Student: The target is a transcriptional repressor from Opitutae.

Target sequence: MQLEPQYKELLNNALELSGQRATKQREHIYALLLQKRNHPTAEEVYVRAKEDMPTISLATVYNCLEALAETKLIRQVNFEREPTRYCPNLTKHAHFYCRESGEIVDVDLSDKLLDELMKVLPAGFTAKHIEISYDGACNDCHD

Starting nanobody, numbered sequentially along its chain: EVQLVESGGGVVQPGGSLRLSCVASRIKVRLYHMAWYRQTPGNQRDWLATIDIFGKIDYADSVKGRFTVSRDNAKNTVYLQMNSLRPEDTALYYCRDLTFDYWGQGTLVTVSS

This is the structural model for those sequences.
């Protein structure tokens, strides 16, 4: 599987900044996440990776996902009592977990909204990070 | 280590213009979400503008139409062109990498008659 040149350059730069080496496995795993944005678990990534890399181990997949997460190229998406899922979306967004379908949907967050949220902090407080998650029902579940 | 270095600040009269530069090291500005902020004494940093990795640019209402963000990938630099400056634009201006959350040291802009 081949990354677009832009993403390959981004991957190599991000791995270098994290003090990590680029590998074929890390490149392939990142390409899989970008190809289909369905917030997979590590096991779901593993199943897909074996199609092109039959000898890849689940342990290697976890290592690749951990390395990619350290670079901030992907995010771990955690909801209570759910396995960790992975998201390659680099825009500012929240995650909505639909309780009935089990689907996770990206919800765009504007920089204006995030700036307003930072202003809620007391004077002298500085946040490095805001994380927003929703746990609720989608269209098919309520009327 | 990643460094963001702002420059181009100075003293200017109301209605004047300045162009700020943010030179990055060890990250490519084309590949990261880059933003400009400003800060007045005793206040939190205010978001002004973002240029994202897809080339989308957003501005705060307070500066829309007066400020323009751009980047030069060959020089690894993000710019903030500030026109029609007002005394309330007096602040310390910061460049920020939103992806890895690196900040520059800031460059001072003073708008006074």
């Amino acid at each position: 599987m081949q990354l677009e040149p832009q993403y390959k350059e981004l991957l190599n730069n991000a791995l270098e900044l994290s003090g990590q080496r680029a590998t074929k496995q890390r490149e392939h795993i990142y390409a899989l996440l970008l190809q289909k944005r369905n917030h997979p678990t590590a096991e779901e990534v593993y199943v897909r990776a074996k199609e092109d890399m039959p000898t890849i181990s689940l342990a290697t997949v976890y290592n690749c996902l951990e390395a990619l997460a350290e670079t901030k190229l992907i995010r771990q998406v955690n909801f209570e009592r759910e396995p960790t899922r992975y998201c390659p979306n680099l825009t500012k967004h929240a995650h909505f977990y639909c309780r009935e379908s089990g689907e996770i949907v990206d919800v765009d967050l504007s920089d204006k909204l995030l700036d307003e949220l930072m202003k809620v902090l007391p004077a002298g407080f500085t946040a490095k990070h805001i994380e927003i998650s929703y746990d609720g029902a989608c269209n098919d579940c309520h009327d | 280590e990643v460094q963001l270095v702002e420059s181009g600040g100075g003293v200017v009269q109301p209605g004047g213009s300045l162009r700020l530069s943010c030179v990055a090291s060890r990250i490519k500005v084309r590949l990261y979400h880059m933003a400009w902020y400003r800060q007045t004494p005793g206040n939190q940093r205010d978001w002004l503008a973002t240029i994202d990795i897809f080339g989308k640019i957003d501005y705060a209402d307070s500066v829309k139409g007066r400020f323009t963000v751009s980047r030069d990938n060959a020089k690894n630099t993000v710019y903030l062109q500030m026109n029609s400056l007002r005394p309330e634009d007096t602040a310390l201006y910061y460049c920020r990498d939103l992806t890895f959350d690196y900040w520059g040291q800031g460059t001072l802009v003073t708008v006074s008659s």

All structures and binding outcomes here are computed predictions, not assay results.

What is the verdict on leucine in place of the binder's Phe100?

Tutor: Neutral, as predicted. In CDR3, Phe100 rests against the target's Leu17, Thr71 and Lys72. The smaller leucine only grazes them, so the ring seems dispensable. The starting design remains our reference, the best so far, on which each new design is built.

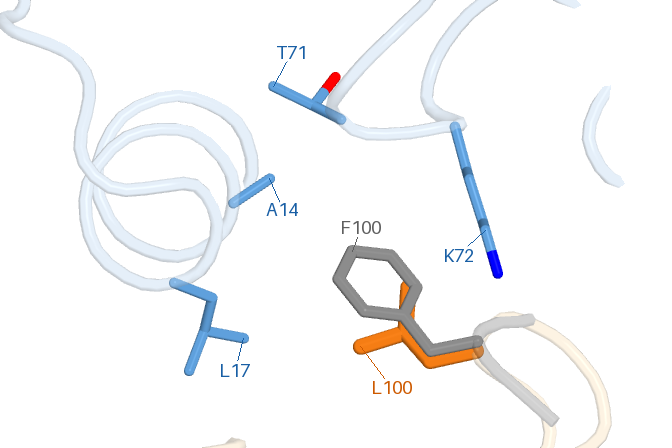
Leucine (orange) in place of Phe100 (gray), with target residues Leu17, Thr71 and Lys72 in blue. The close-ups each come from a single predicted structure, whose polar contacts are dashed; the description keeps to bonds found in a majority of the models.

Student: How does glutamine in place of Lys28 compare with the reference?

Tutor: It matches it closely in predicted affinity. Lys28, in CDR1, forms a salt bridge with the target's Glu9, while glutamine finds no lasting partner. That bridge appears expendable, perhaps because the binder's Arg30 also pairs with Glu9.

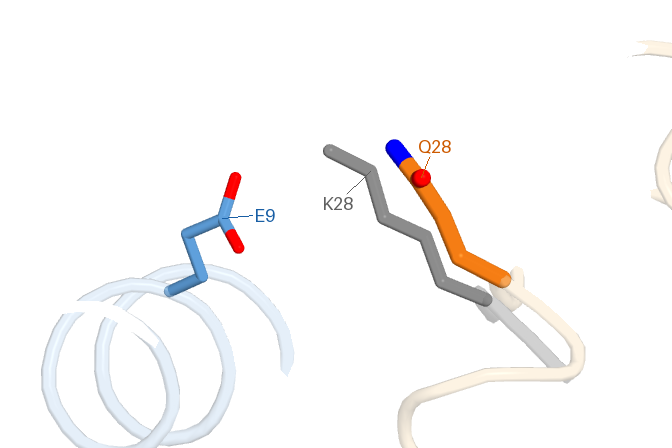
Glutamine in place of Lys28, with target Glu9.

Student: Does arginine in place of Phe100 leave affinity intact?

Tutor: No, predicted affinity drops sharply. The binder cannot be placed reliably, so its new contacts are unknown. Since leucine is tolerated, a plausible reading is that a positive charge fits poorly between the target's nonpolar Leu17 and positive Lys72.

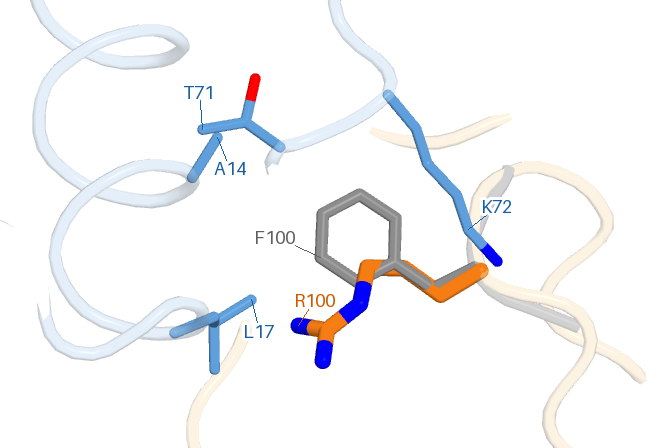
Arginine in place of Phe100, overlaid on the reference pose, with target Leu17, Thr71 and Lys72.

Student: Verdict on phenylalanine in place of Tyr32?

Tutor: Predicted to be neutral. Removing the hydroxyl from this CDR1 residue costs a hydrogen bond to the target's Asn13, but the ring still meets Leu10. Elsewhere, binder Arg26 trades target Leu17 for a salt bridge with Glu16, and Phe100 loses target Thr71. The hydrogen bond looks unnecessary.

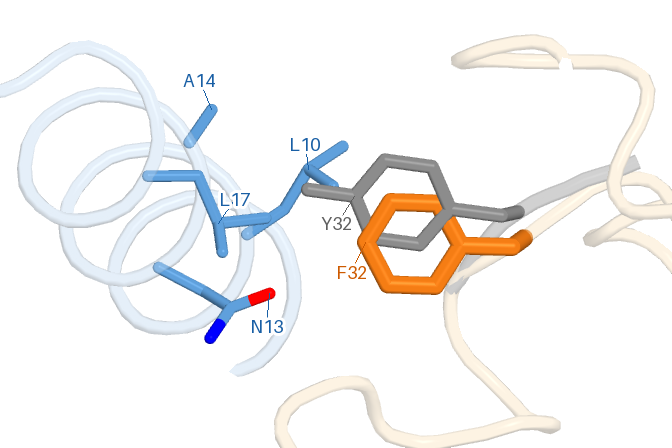
Phenylalanine in place of Tyr32, with target Leu10 and Asn13.

Student: How does threonine in place of Asp58 compare?

Tutor: It falls short of the reference in predicted affinity. Asp58, in CDR2, lies near the target's Asp111, so removing its charge might have eased repulsion. No dependable pose emerges, however, and the contacts do not explain the loss.

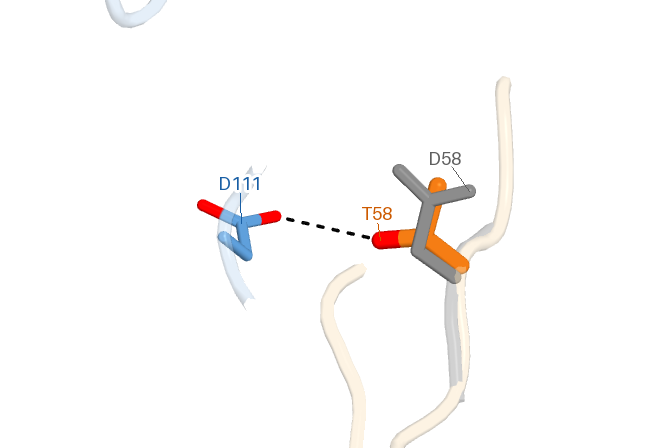
Threonine in place of Asp58, with target Asp111.

Student: Is affinity preserved with phenylalanine in place of Arg30?

Tutor: Yes, modelled affinity is intact. This CDR1 position gives up its salt bridge with the target's Glu9, and the ring merely brushes Gln6 and Glu9. Like Lys28, Arg30 seems individually replaceable.

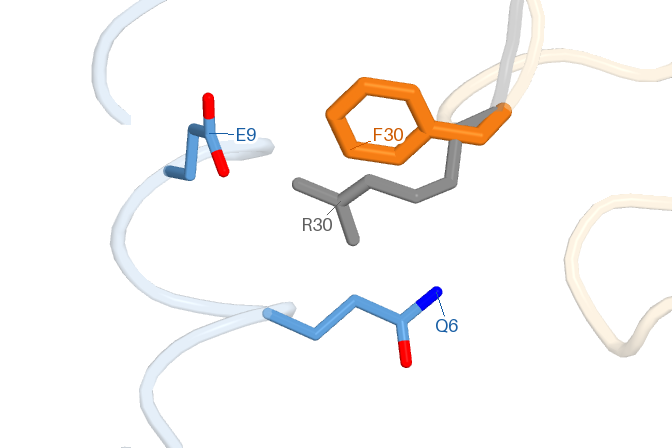
Phenylalanine in place of Arg30, with target Gln6 and Glu9.

Student: Verdict on aspartates in place of both Lys28 and Leu31?

Tutor: Strongly detrimental, by the prediction. In the reference, Lys28 pairs with the target's Glu9, and Leu31 lies against Glu9 and Leu10. The new pose is uncertain, but two carboxylates could repel Glu9 and deprive Leu10 of a nonpolar partner. Neither mutation can be blamed alone.

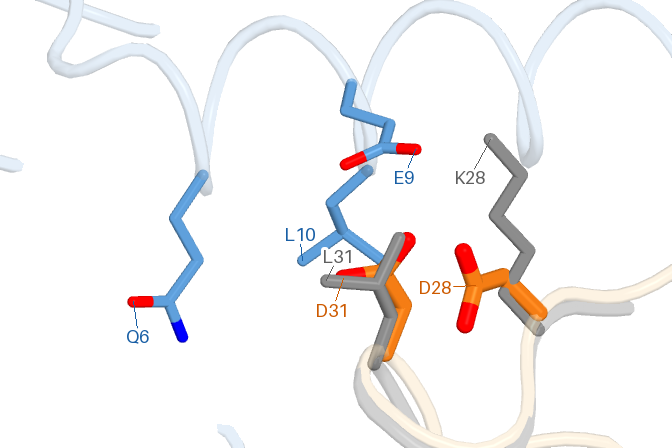
Aspartates in place of Lys28 and Leu31, overlaid on the reference pose, with target Gln6, Glu9 and Leu10.

Student: How does isoleucine in place of His33, with histidine in place of Ile53, compare?

Tutor: It is predicted to match the reference closely. These CDR1 and CDR2 positions touch the target's Leu90 both before and after, although His33's hydrogen bond to the Leu90 backbone disappears. Keeping that leucine covered may be enough here.

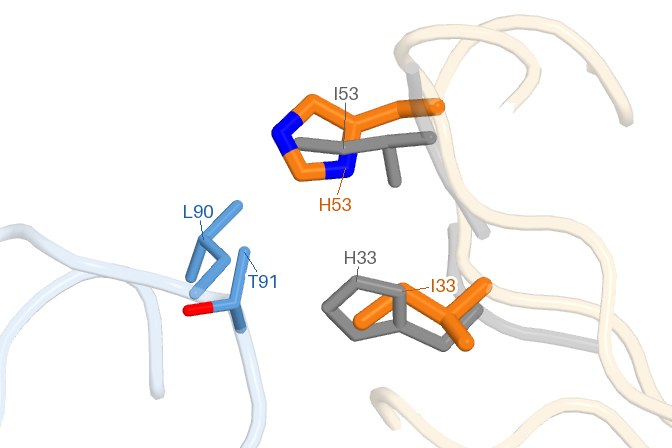
Isoleucine in place of His33 and histidine in place of Ile53, with target Leu90 and Thr91.

Student: Does affinity hold with isoleucine in place of Arg30 and serine in place of Thr99?

Tutor: No, computed affinity drops. Beforehand, Arg30 pairs with the target's Glu9, and Thr99, in CDR3, just reaches target Lys72. With no trustworthy pose afterward, the cause is unclear, especially as phenylalanine is tolerated at position 30.

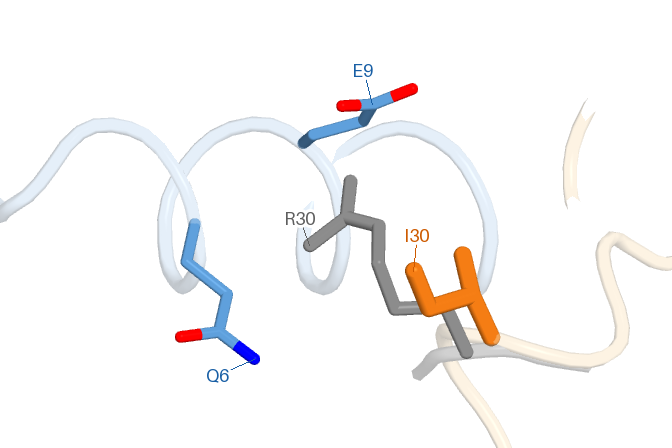
Isoleucine in place of Arg30, with target Gln6 and Glu9.

Student: Verdict on threonine in place of Tyr32?

Tutor: Highly beneficial in the prediction, and this design becomes the reference. Tyrosine touches the target's Leu10 and Asn13, whereas threonine makes no persistent contact. Instead, the binder's Leu31 reaches Asn13 and its Ile53 reaches Leu10, while Phe100 loses target Thr71. Since phenylalanine makes little difference, removing the bulky ring may be what lets neighbouring residues settle against this helix.

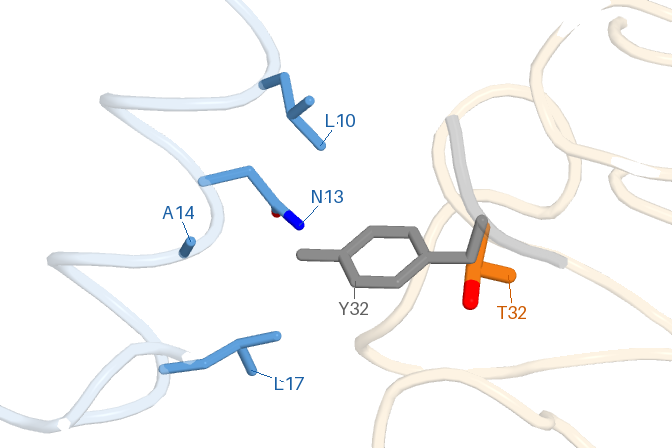
Threonine in place of Tyr32, with target Leu10, Asn13 and Leu17.

Student: How does alanine in place of Phe54, with valine in place of Arg96, compare?

Tutor: It is about level in predicted affinity, so neither mutation is kept. Phe54, in CDR2, loses its packing against the target's Thr91, and Arg96, in CDR3, its faint touch on Lys128. Other contacts rearrange, perhaps compensating: binder Val2 meets target Leu17, Thr99 meets target Leu90, and Phe100 shifts from Leu17 to Leu10.

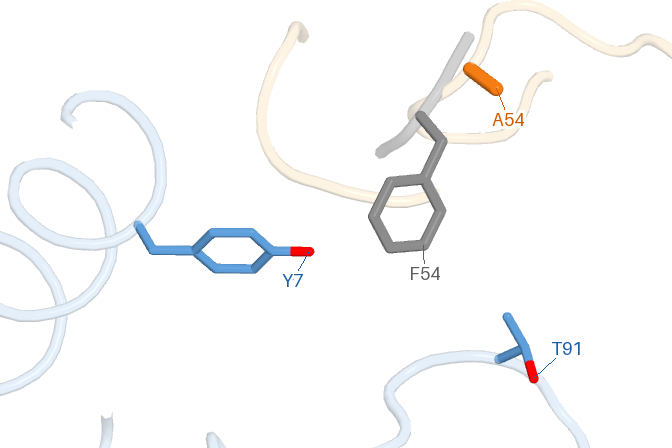
Alanine in place of Phe54, with target Tyr7 and Thr91.

Student: Is affinity intact with isoleucine in place of Thr99 and leucine in place of Phe100?

Tutor: Predicted affinity actually increases, and both mutations join the reference. Position 99 goes from skimming the target's Lys72 to nestling against Leu90, while position 100 moves from target Leu17 to Lys72. Isoleucine plausibly suits the nonpolar Leu90, but the credit belongs to the pair, since leucine's neutral result alone comes from a design that still has Tyr32.

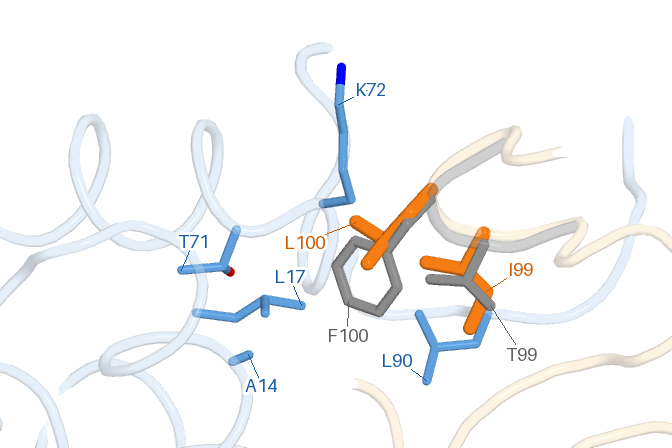
Isoleucine in place of Thr99 and leucine in place of Phe100, with target Leu17, Lys72 and Leu90.

Student: Verdict on proline in place of Asp58?

Tutor: Predicted to be very detrimental. Again, removing the negative charge near the target's Asp111 leaves no reliable pose. Proline may distort the backbone, but threonine also does worse, suggesting that aspartate has a role the contacts do not reveal.

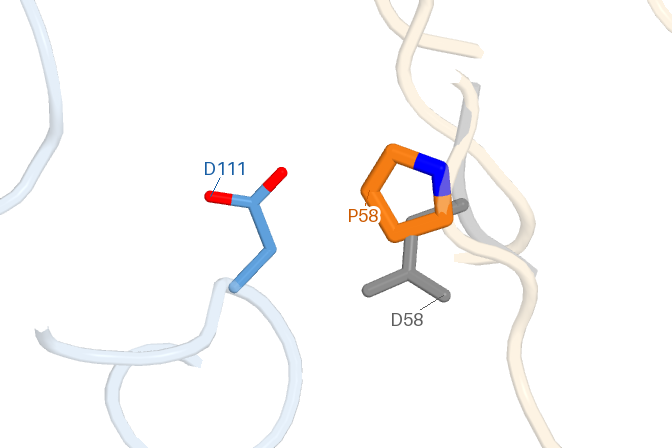
Proline in place of Asp58, with target Asp111.

Student: How does arginine in place of His33 compare?

Tutor: It falls far short of the reference in modelled affinity. Histidine lies against the target's Leu90 and hydrogen-bonds to its backbone. Arginine abandons both contacts for a salt bridge with target Asp111, close to the positive Lys92, and binder Phe54 loses target Thr91. Repulsion and lost packing probably outweigh the bridge; the isoleucine tolerated earlier keeps its hold on Leu90.

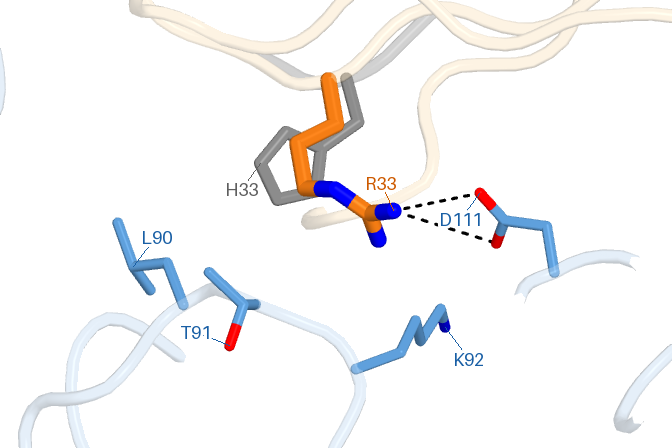
Arginine in place of His33, with target Leu90, Thr91, Lys92 and Asp111.

Student: Does aspartate in place of Leu98 leave affinity intact?

Tutor: In fact, computed affinity rises, making this the new reference. In CDR3, Leu98 simply leans on the target's Lys92, whereas aspartate forms a salt bridge with it. The binder's Asp101 also gains a bridge to target Lys128. Together, these apparently outweigh having another negative charge near the target's Asp111.

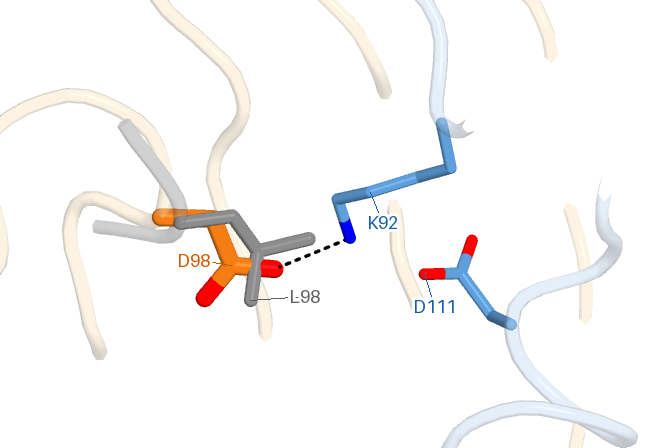
Aspartate in place of Leu98, with target Lys92 and Asp111.

Student: Verdict on tyrosine in place of Arg26, with leucine in place of Ile53?

Tutor: Neutral by the prediction, so the reference stands. In CDR1, tyrosine has less contact with the target's Leu17 than arginine does, and position 53 switches from target Leu10 to Leu90. The binder's Leu31 and His33 lose their packing on Leu10 and Leu90, respectively. This nonpolar surface seems to accept several arrangements.

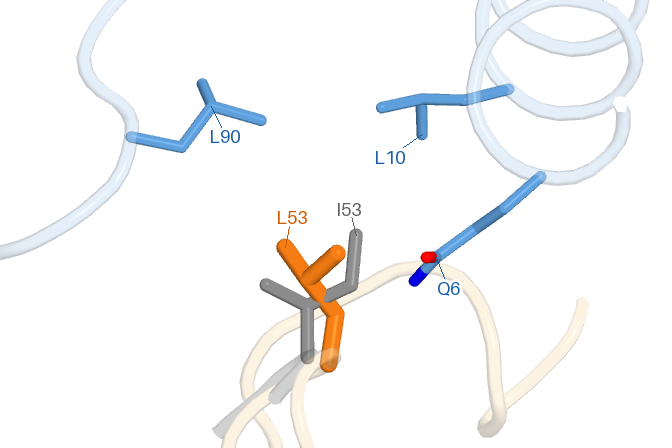
Leucine in place of Ile53, with target Gln6, Leu10 and Leu90.

Student: How does proline in place of Leu31, with phenylalanine in place of Leu100, compare?

Tutor: It is expected to bind less well than the reference. Proline keeps the target's Glu9 and Leu10 and adds Asn13. Where Leu100 makes only glancing contacts, phenylalanine meets target Leu10, Ala14, Leu17 and Leu73, with a backbone hydrogen bond to Lys72. CDR2 gains contacts too. Yet the binder's Arg26 loses Leu17, its Lys28 loses the Glu9 bridge, and its His33 loses the Leu90 hydrogen bond. The pair may buy new packing by unsettling CDR1.

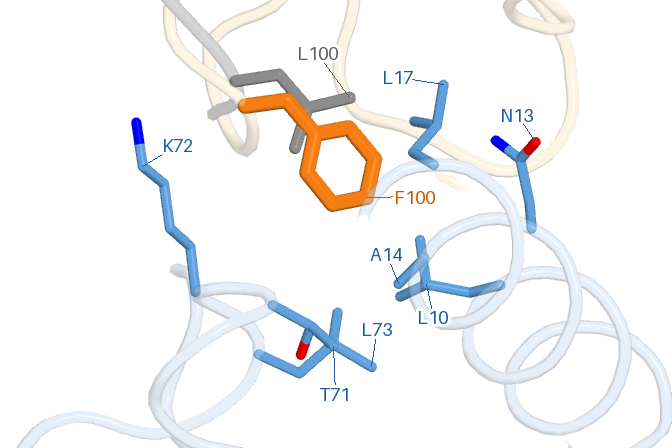
Phenylalanine in place of Leu100, with target Leu10, Ala14, Leu17, Lys72 and Leu73.

Student: Is affinity preserved with aspartate in place of Thr50?

Tutor: No, predicted affinity drops steeply. Thr50, in CDR2, lightly touches the target's Asp111. Aspartate puts a like charge there and, unlike Asp98, gains no salt bridge in return. Repulsion may shift the binder, which loses the His33 hydrogen bond and the packing of Arg26 and Ile53 against target Leu17 and Leu10.

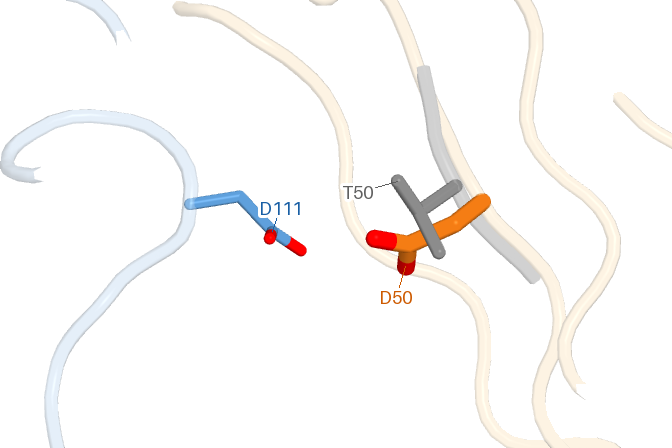
Aspartate in place of Thr50, with target Asp111.

Student: Which design is best overall?

Tutor: The one with threonine in place of Tyr32, aspartate in place of Leu98, isoleucine in place of Thr99 and leucine in place of Phe100. It is predicted to bind far better than the start, with a confidently modelled interface.

Final sequence: EVQLVESGGGVVQPGGSLRLSCVASRIKVRLTHMAWYRQTPGNQRDWLATIDIFGKIDYADSVKGRFTVSRDNAKNTVYLQMNSLRPEDTALYYCRDDILDYWGQGTLVTVSS

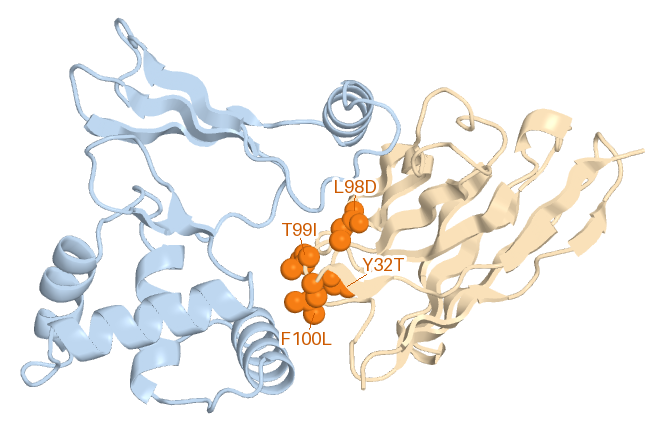
The final complex, with the target pale blue, the binder pale orange and the mutated side chains as orange spheres.

Student: So what does this target want from a binder?

Tutor: The predictions favor covering the target's leucines: Leu10 with binder Leu31 and Ile53, Leu17 with Arg26 and Ile27, and Leu90 with His33 and Ile99. They prefer a small threonine to a ring at binder position 32, and a nonpolar residue at 100.

Complementary charges surround this packing. The binder's Lys28 and Arg30 face target Glu9, while its Asp98 and Asp101 pair with Lys92 and Lys128. In the framework, Trp47 lies against target Asp111, Lys112 and Asp115, and the binder's Asp46 and Asp61 pair with Lys119 and Lys112.

In the binder, the predictions argue against arginine at 33 or 100, aspartate at 50 or at 28 and 31 together, and replacing Asp58. Extra contacts that displace CDR1's existing ones also appear to be a poor trade.